# A nanobody against a Saprospirales DUF3024 protein

A tryptophan sits on a strand of the DUF3024 domain-containing protein from Saprospirales, two places along from an arginine. Proline-bearing loops and acidic helical residues complete the site considered here.

Target sequence: MKSKDIQKGTTPEQAHELLYKYHEFIRPPEEIRNKLDIGYSFDGRYIEFFEIRPDWTDKTIIRHHPYAKIRYVKAHGVWRLFWRRASGKWETYKPFPESSDLGDLLEVIDEDSYGCFKG

Starting nanobody (VHH): EVQLVESGGGLVQPGGSLRLSCTASGMIFNILAMGWYRQAPGNQRELAATITRKGSKYYADSVKGRFTISRDKNTVYLQMNSLKPEDTAVYYCHLWVGISPGSPAEYWGQGTQVTVSS

A model of the two together, with the target as the first chain:
Amino acid sequence: MKSKDIQKGTTPEQAHELLYKYHEFIRPPEEIRNKLDIGYSFDGRYIEFFEIRPDWTDKTIIRHHPYAKIRYVKAHGVWRLFWRRASGKWETYKPFPESSDLGDLLEVIDEDSYGCFKG
Amino acid sequence: EVQLVESGGGLVQPGGSLRLSCTASGMIFNILAMGWYRQAPGNQRELAATITRKGSKYYADSVKGRFTISRDKNTVYLQMNSLKPEDTAVYYCHLWVGISPGSPAEYWGQGTQVTVSS
Repeated sequence: MKSKDIQKGTTPEQAHELLYKYHEFIRPPEEIRNKLDIGYSFDGRYIEFFEIRPDWTDKTIIRHHPYAKIRYVKAHGVWRLFWRRASGKWETYKPFPESSDLGDLLEVIDEDSYGCFKG
Repeated sequence: EVQLVESGGGLVQPGGSLRLSCTASGMIFNILAMGWYRQAPGNQRELAATITRKGSKYYADSVKGRFTISRDKNTVYLQMNSLKPEDTAVYYCHLWVGISPGSPAEYWGQGTQVTVSS
């Protein structure tokens, strides 16, 4: 077995299933989803997580509030983690900026309960 | 307020070892991560290693396998083995502190010199 033949970390192809399972795990109970839900998008390169809530003044409008973004960097085989400041700007998550294992970043998002991601 | 006290730097030959420590004191709540950045002359400050509150560890590729980060309460340690001249830098202790969602605070130590020279 050659070192180049050993798959390291999470590939974008593998990420689809991991994200599906992760989303099932973090999603609120069905009965409260009309007030608060969690969604994500993944285009093969960028993952974005967001809270889903009705607009406070017009409840026919559904708002997405992004709180985490993860970018796959193919050249290095790593995923990079970003957080969203109150200003709306995206910044690198300095304490744990990247991992080849996508699951590591999902764990980091979950444990940052009073910091950079949804609280 | 918050104080960071770093120690353990010095001069060492290639292949040697050093152990850095950094203790955070003062009114500190919710330290989400502690870590070490380093800056060689003429370069930008770069992340070397971090450890989160739950114990997850990150290492830059340049130090992975040679450096080990650990944490005991408000003290973070960096065990540096198999040191190379390229590791010569000022090493800065760094805290990532949760205040409120979207508003983390960062605190930096004054830095400790590590010199690897034959």

All structures and changes in binding described here are predicted, and none is measured. Residues are numbered sequentially along each chain, not by an antibody scheme. Each trial modifies the best design so far, the incumbent, and is compared with it. The starting nanobody has no reliably modelled position on the target.

## The CDR3 and CDR1 loops

The first trial puts valine in place of the binder's Asn30 in CDR1, with phenylalanine in place of Ile99 and asparagine in place of Pro101 in CDR3. It is predicted to weaken binding. Neither design docks convincingly, so contacts cannot explain the loss, and the starting sequence stays.

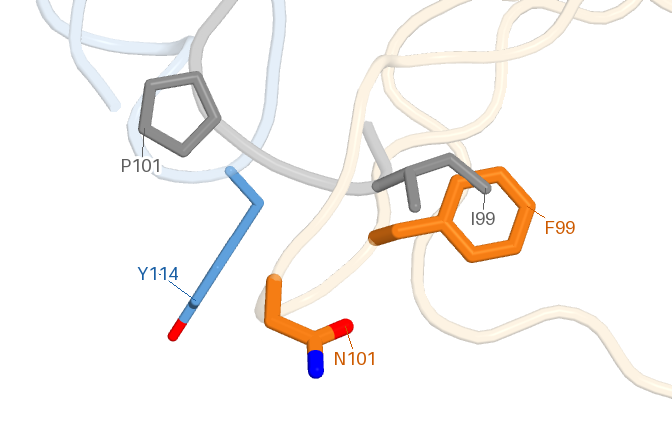
Phe99 and Asn101 near target Tyr114, with the old binder laid onto the new pose; old side chains are gray, new ones orange and target residues blue. Throughout, dashed lines are the polar contacts of just the one model drawn; only those that persist from model to model count as bonds in the text.

Serine in place of the binder's Gly102 also ranks lower and is dropped. Glycine allows backbone shapes that other residues resist, which may matter in CDR3, but there is no dependable complex in which to check.

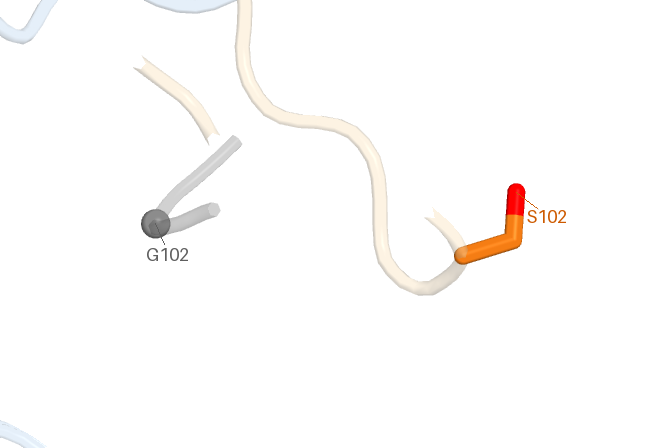
Serine in place of Gly102, with the old binder laid onto the new pose and no target residue close enough to draw.

Next come tyrosine in place of Gly98, aspartate in place of Gly102 and lysine in place of Pro104, all in CDR3. The result is a predicted loss. The binder's placement remains uncertain, no substitution can be singled out, and none is kept.

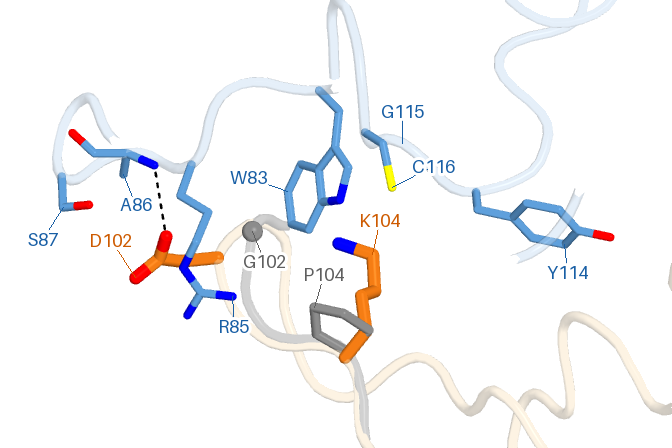
Binder Asp102 and Lys104 near target Trp83, Arg85 and Tyr114, with the old binder laid onto the new pose.

Serine in place of Ala33 in CDR1, with phenylalanine in place of Trp96 and alanine in place of Pro104 in CDR3, is predicted to strengthen binding greatly. A well-defined complex now appears. The binder's Phe96 lies against target Trp83, Lys94, Pro95 and Cys116, while its Ser33 meets Pro95 and its Ala104 meets Trp83. The smaller ring may fit this largely nonpolar patch better than tryptophan, though the credit belongs to the three together. This design becomes the incumbent.

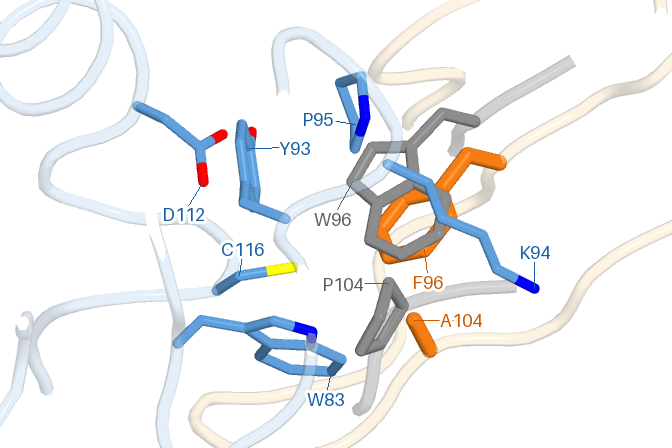
Phenylalanine in place of Trp96 and alanine in place of Pro104, with target Trp83, Lys94, Pro95 and Cys116.

In CDR1, arginine in place of Asn30 and isoleucine in place of Leu32 are predicted to improve binding. Asn30 has no lasting contact, whereas Arg30 rests on target Tyr114. Leu32 only grazes target Tyr93, Asp112 and Cys116, whereas Ile32 sits against Pro95 and Tyr114. Closer packing on these rings is a plausible reason, and both substitutions carry forward.

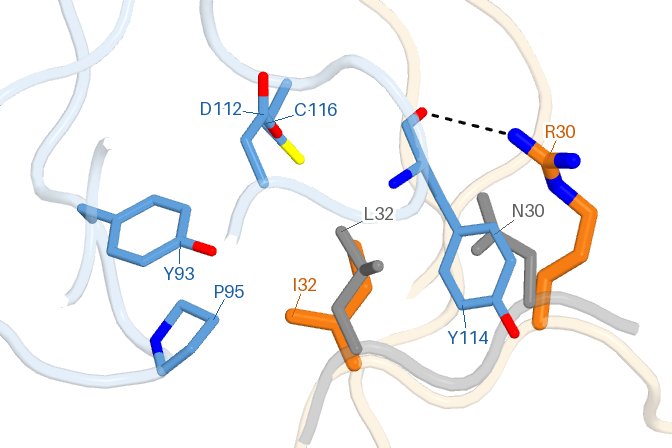
Binder Arg30 and Ile32 with target Tyr93, Pro95, Asp112, Tyr114 and Cys116.

## Around the target's Lys94, Pro95 and Phe96

A trial with glycine in place of the binder's Ser33, isoleucine in place of Thr52 in CDR2 and leucine in place of Phe96 ranks far lower. All three original residues touch target Pro95, and Thr52 also touches the target's own Phe96. The variant has no reliable binding mode, perhaps because so much of the surface around that proline changes at once. The incumbent stands.

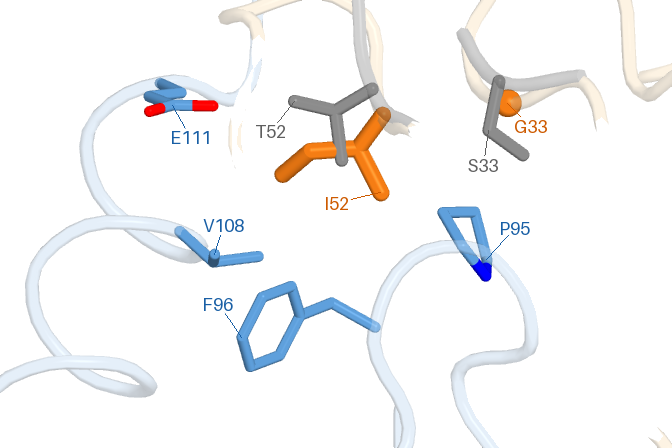
Binder Gly33 and Ile52 near target Pro95 and Phe96, with the variant laid onto the earlier design's pose.

Leucine in place of Ser103 and asparagine in place of Glu106, both in CDR3, bring a large predicted loss. In the incumbent, Ser103 brushes target Trp83 and Arg85, and Glu106 forms a salt bridge with target Lys94. Neutral asparagine cannot supply that charge pairing, which may help explain why the variant no longer docks convincingly. The pair is discarded.

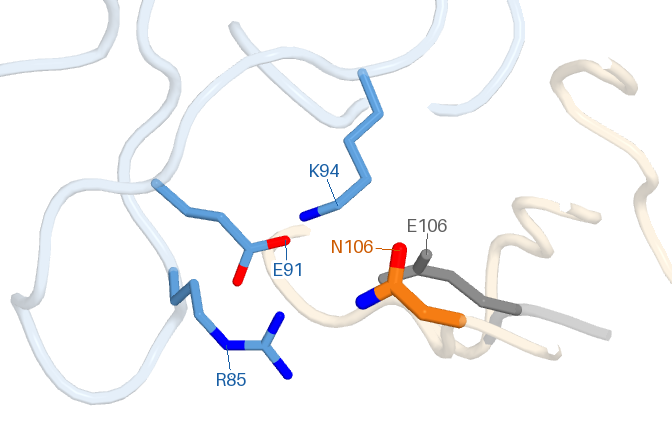
Asparagine in place of the binder's Glu106, with target Arg85, Glu91 and Lys94.

With tyrosine in place of Phe29, isoleucine in place of Arg30 and asparagine in place of Ser56, the nanobody is expected to be a much weaker binder. In the incumbent, the Phe29 backbone hydrogen-bonds to target Tyr114, and Arg30 lies against the same residue. Ser56, in CDR2, touches target Phe96 and hydrogen-bonds to Glu111. The variant's placement is too uncertain to show which disturbance matters, and it is set aside.

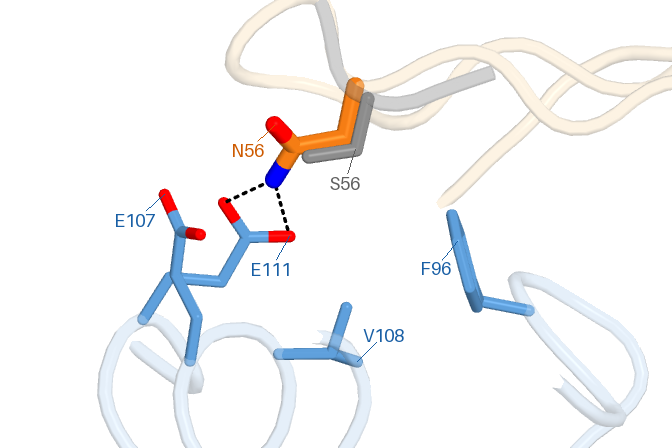
Asparagine in place of the binder's Ser56, with target Phe96, Glu107, Val108 and Glu111.

Isoleucine in place of the binder's Ser33 and glutamine in place of Ser103 are predicted to impair binding. Ile33 reaches target Tyr93 as well as Pro95, and Gln103 meets Ala86, but the whole binder shifts. Its Lys54 and Ser56 gain contacts with target Glu107, and Lys54 with Glu111, while Ile32 loses Pro95 and Tyr114 and Thr52 loses Pro95. The bulkier side chains may dislodge better packing than they add. Both serines stay.

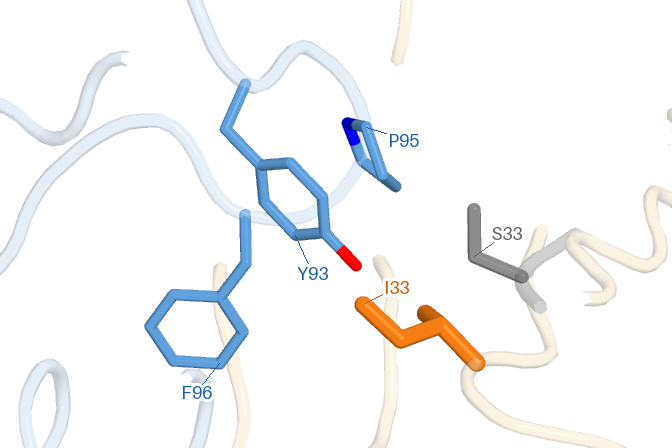
Isoleucine in place of the binder's Ser33, with target Tyr93, Pro95 and Phe96.

## The acidic helix and the Trp83–Arg85 strand

Arginine in place of the binder's Ser56 is predicted to strengthen binding. Serine offers a hydrogen bond to target Glu111; arginine keeps the contact with target Phe96 and forms salt bridges with Asp104, Glu107 and Glu111. A long, positive side chain suits this acidic helix, which probably explains the gain. Elsewhere, binder Arg53 bonds to the Glu111 backbone, Ile32 gains target Cys116 and Pro101 gains Lys118. Arg30 and Ile32 leave Tyr114, and Thr52 leaves Pro95. Arg56 joins the incumbent.

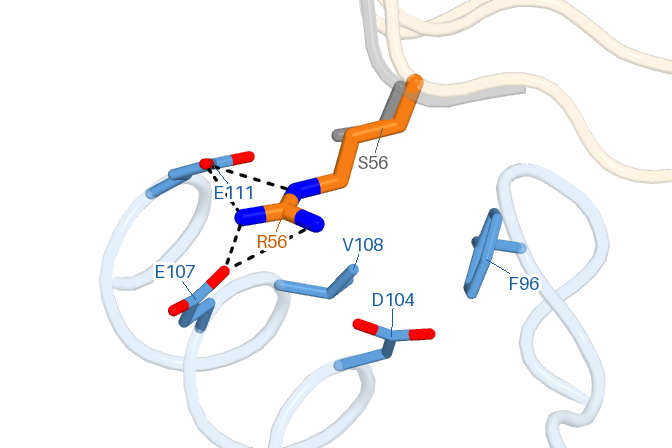
Arginine in place of the binder's Ser56, with target Phe96, Asp104, Glu107, Val108 and Glu111.

In CDR3, isoleucine in place of Phe96, methionine in place of Ser103 and leucine in place of Ala104 rank far lower. The incumbent's Phe96 and Ala104 both rest on target Trp83, with Ser103 just touching it. Losing the flat ring while enlarging the other two may spoil that fit, although the variant gives no trustworthy complex to inspect. None is kept.

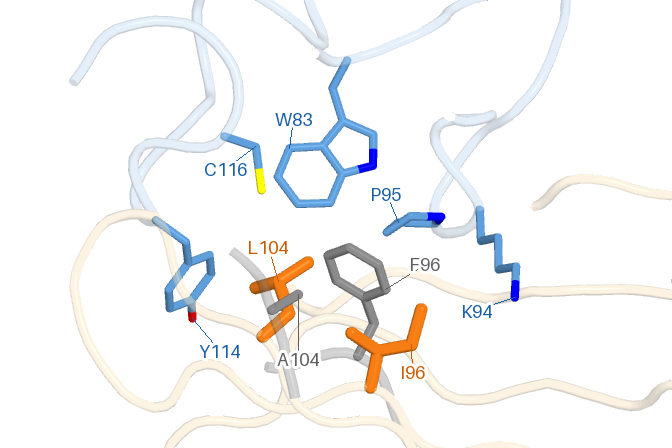
Binder Ile96 and Leu104 with target Trp83, Lys94, Pro95, Tyr114 and Cys116.

Glycine in place of the binder's Phe96, serine in place of Gly102 and isoleucine in place of Ser103 are predicted to impair binding severely. Glycine removes the ring lying against target Trp83, Lys94 and Pro95. The incumbent's Gly102 backbone hydrogen-bonds to target Arg85, Ala86 and Cys116, a close approach that a side chain might hinder. The variant cannot be placed reliably and is dropped.

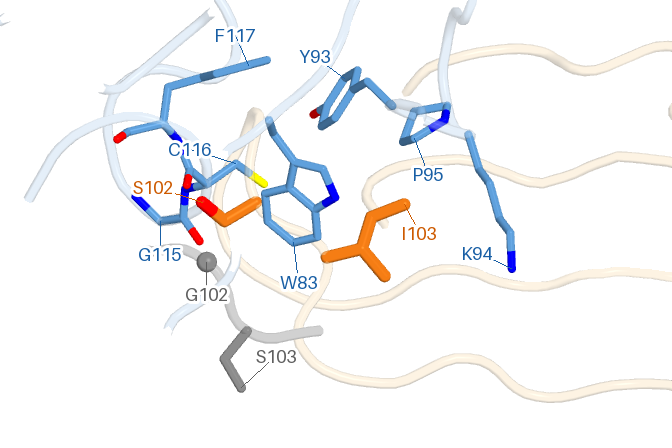
Binder Ser102 and Ile103 near target Trp83, Gly115 and Cys116, with the variant laid onto the earlier design's pose.

Leucine in place of the binder's Ile32 and leucine in place of Arg56 give a predicted loss. Position 32 trades target Pro95 and Cys116 for Asp112, a poorer partner for a hydrocarbon. Leu56 still touches target Phe96 but forfeits the salt bridges to the helix. Each undoes an earlier substitution and either could contribute, so the incumbent remains.

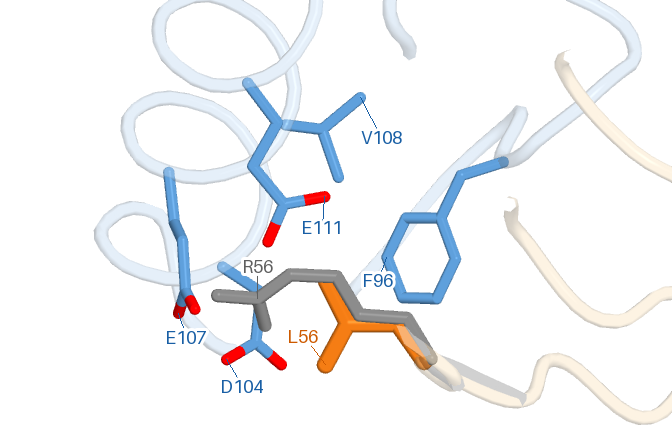
Leucine in place of the binder's Arg56, with target Phe96, Asp104, Glu107, Val108 and Glu111.

Leucine in place of Gly98 and aspartate in place of Ser103, both in CDR3, are predicted to improve binding. Leu98 settles against target Gly115, which glycine only skims. Asp103 turns a glancing contact with target Arg85 into a salt bridge. The binder's Ala104 backbone takes over from Gly102 in bonding to Arg85, Gly102 bonds to the Gly115 backbone, and Thr52 regains Pro95. Ile32 loses target Cys116, and Pro101 loses Lys118. Charge pairing and added packing may both help, and the two carry forward.

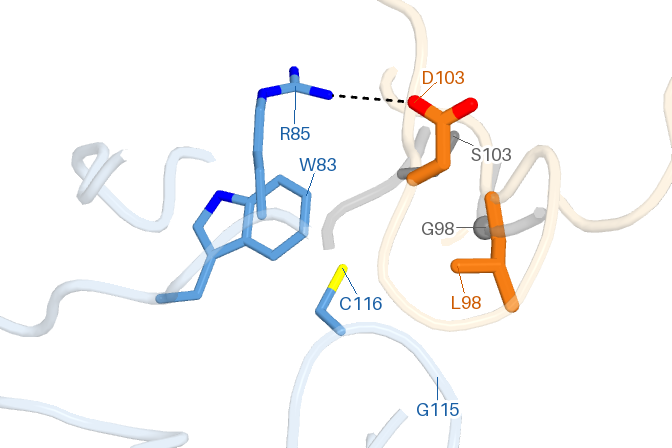
Binder Leu98 and Asp103 with target Trp83, Arg85, Gly115 and Cys116.

## CDR3 and the target's basic side chains

Aspartate in place of the binder's Val97 leaves predicted binding essentially unchanged. Neither side chain makes lasting contact with the target, so the new charge apparently finds no partner there. Val97 stays.

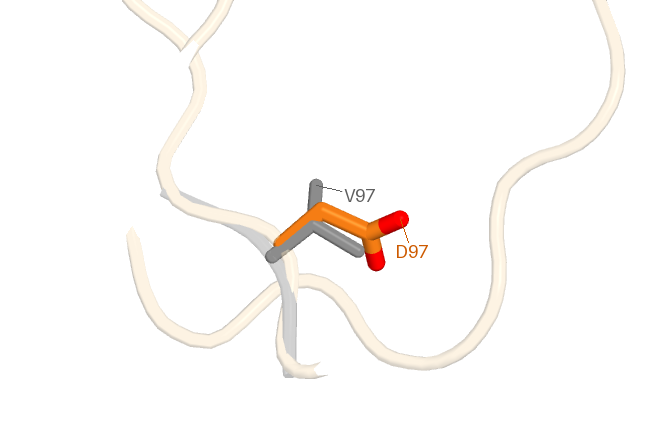
Aspartate in place of the binder's Val97, with no target residue close enough to draw.

Serine in place of the binder's Glu106 is predicted to weaken binding. Glutamate lies along target Lys94 and pairs with its charge, while the short, neutral serine hardly reaches it. This lone substitution gives the clearest evidence that the interaction matters, and Glu106 is retained.

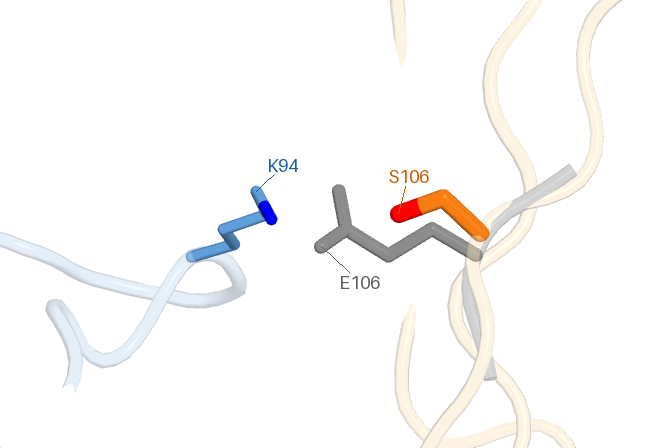
Serine in place of the binder's Glu106, with target Lys94.

Valine in place of the binder's Lys57 in CDR2, tryptophan in place of Asp103 and tryptophan in place of Glu106 rank far lower. Lys57 only brushes target Phe96, but the two acids form the salt bridges to target Arg85 and Lys94. Swapping both for bulky neutral rings is the likelier reason that no dependable complex remains. The incumbent holds.

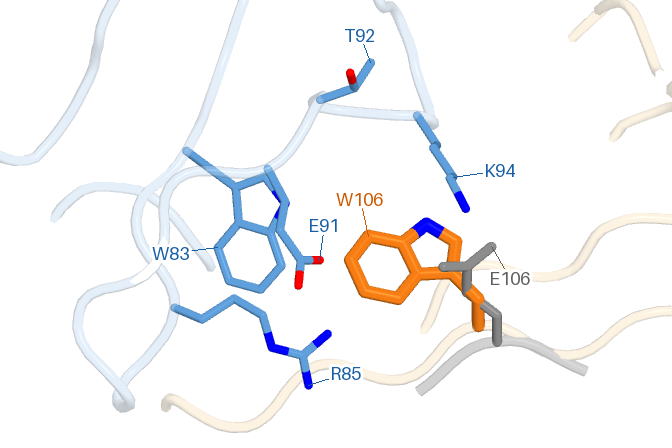
Tryptophan in place of the binder's Glu106, with target Trp83, Arg85, Glu91, Thr92 and Lys94.

## What the predictions favor

The best design carries Arg30, Ile32, Ser33, Arg56, Phe96, Leu98, Asp103 and Ala104. It has a confidently modelled interface and is expected to be a far stronger binder than the start.

Final nanobody: EVQLVESGGGLVQPGGSLRLSCTASGMIFRIISMGWYRQAPGNQRELAATITRKGRKYYADSVKGRFTISRDKNTVYLQMNSLKPEDTAVYYCHLFVLISPGDAAEYWGQGTQVTVSS

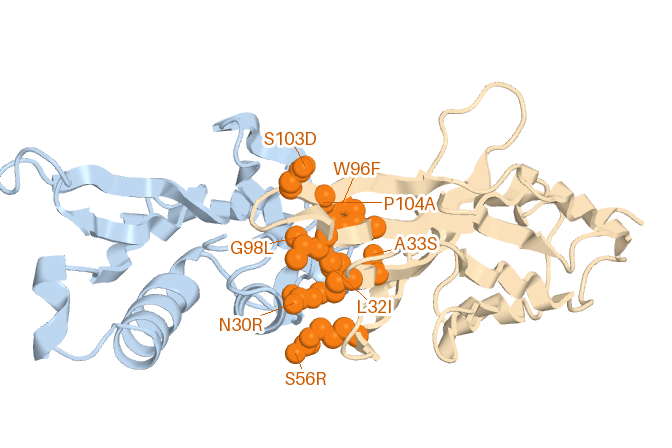
The final complex, with the target pale blue, the binder pale orange and side chains that differ from the start as orange spheres.

The predictions favor close packing around target Trp83 and Pro95. The binder's Phe96 touches both, Ala104 covers Trp83, and Ile32, Ser33 and Thr52 surround Pro95. Binder Leu47 and Tyr58 extend the contact to target Pro97, with Tyr58 also hydrogen-bonding to Glu98. In CDR3, Leu98 meets target Gly115, and the Gly102 backbone bonds to Ala86 and Gly115.

Around this core, they favor complementary charges: arginine at binder position 56 for target Glu107 and Glu111, glutamate at 106 for Lys94, and aspartate at 103 for Arg85. Single substitutions support the first two, while Asp103 is tested only alongside Leu98.

The predictions argue against neutralizing those charges, replacing the binder's Gly102, giving up its Phe96 ring, or adding bulk at positions 33, 103 and 104. Most of these warnings come from combined substitutions, so they are firmer as a pattern than for any one position.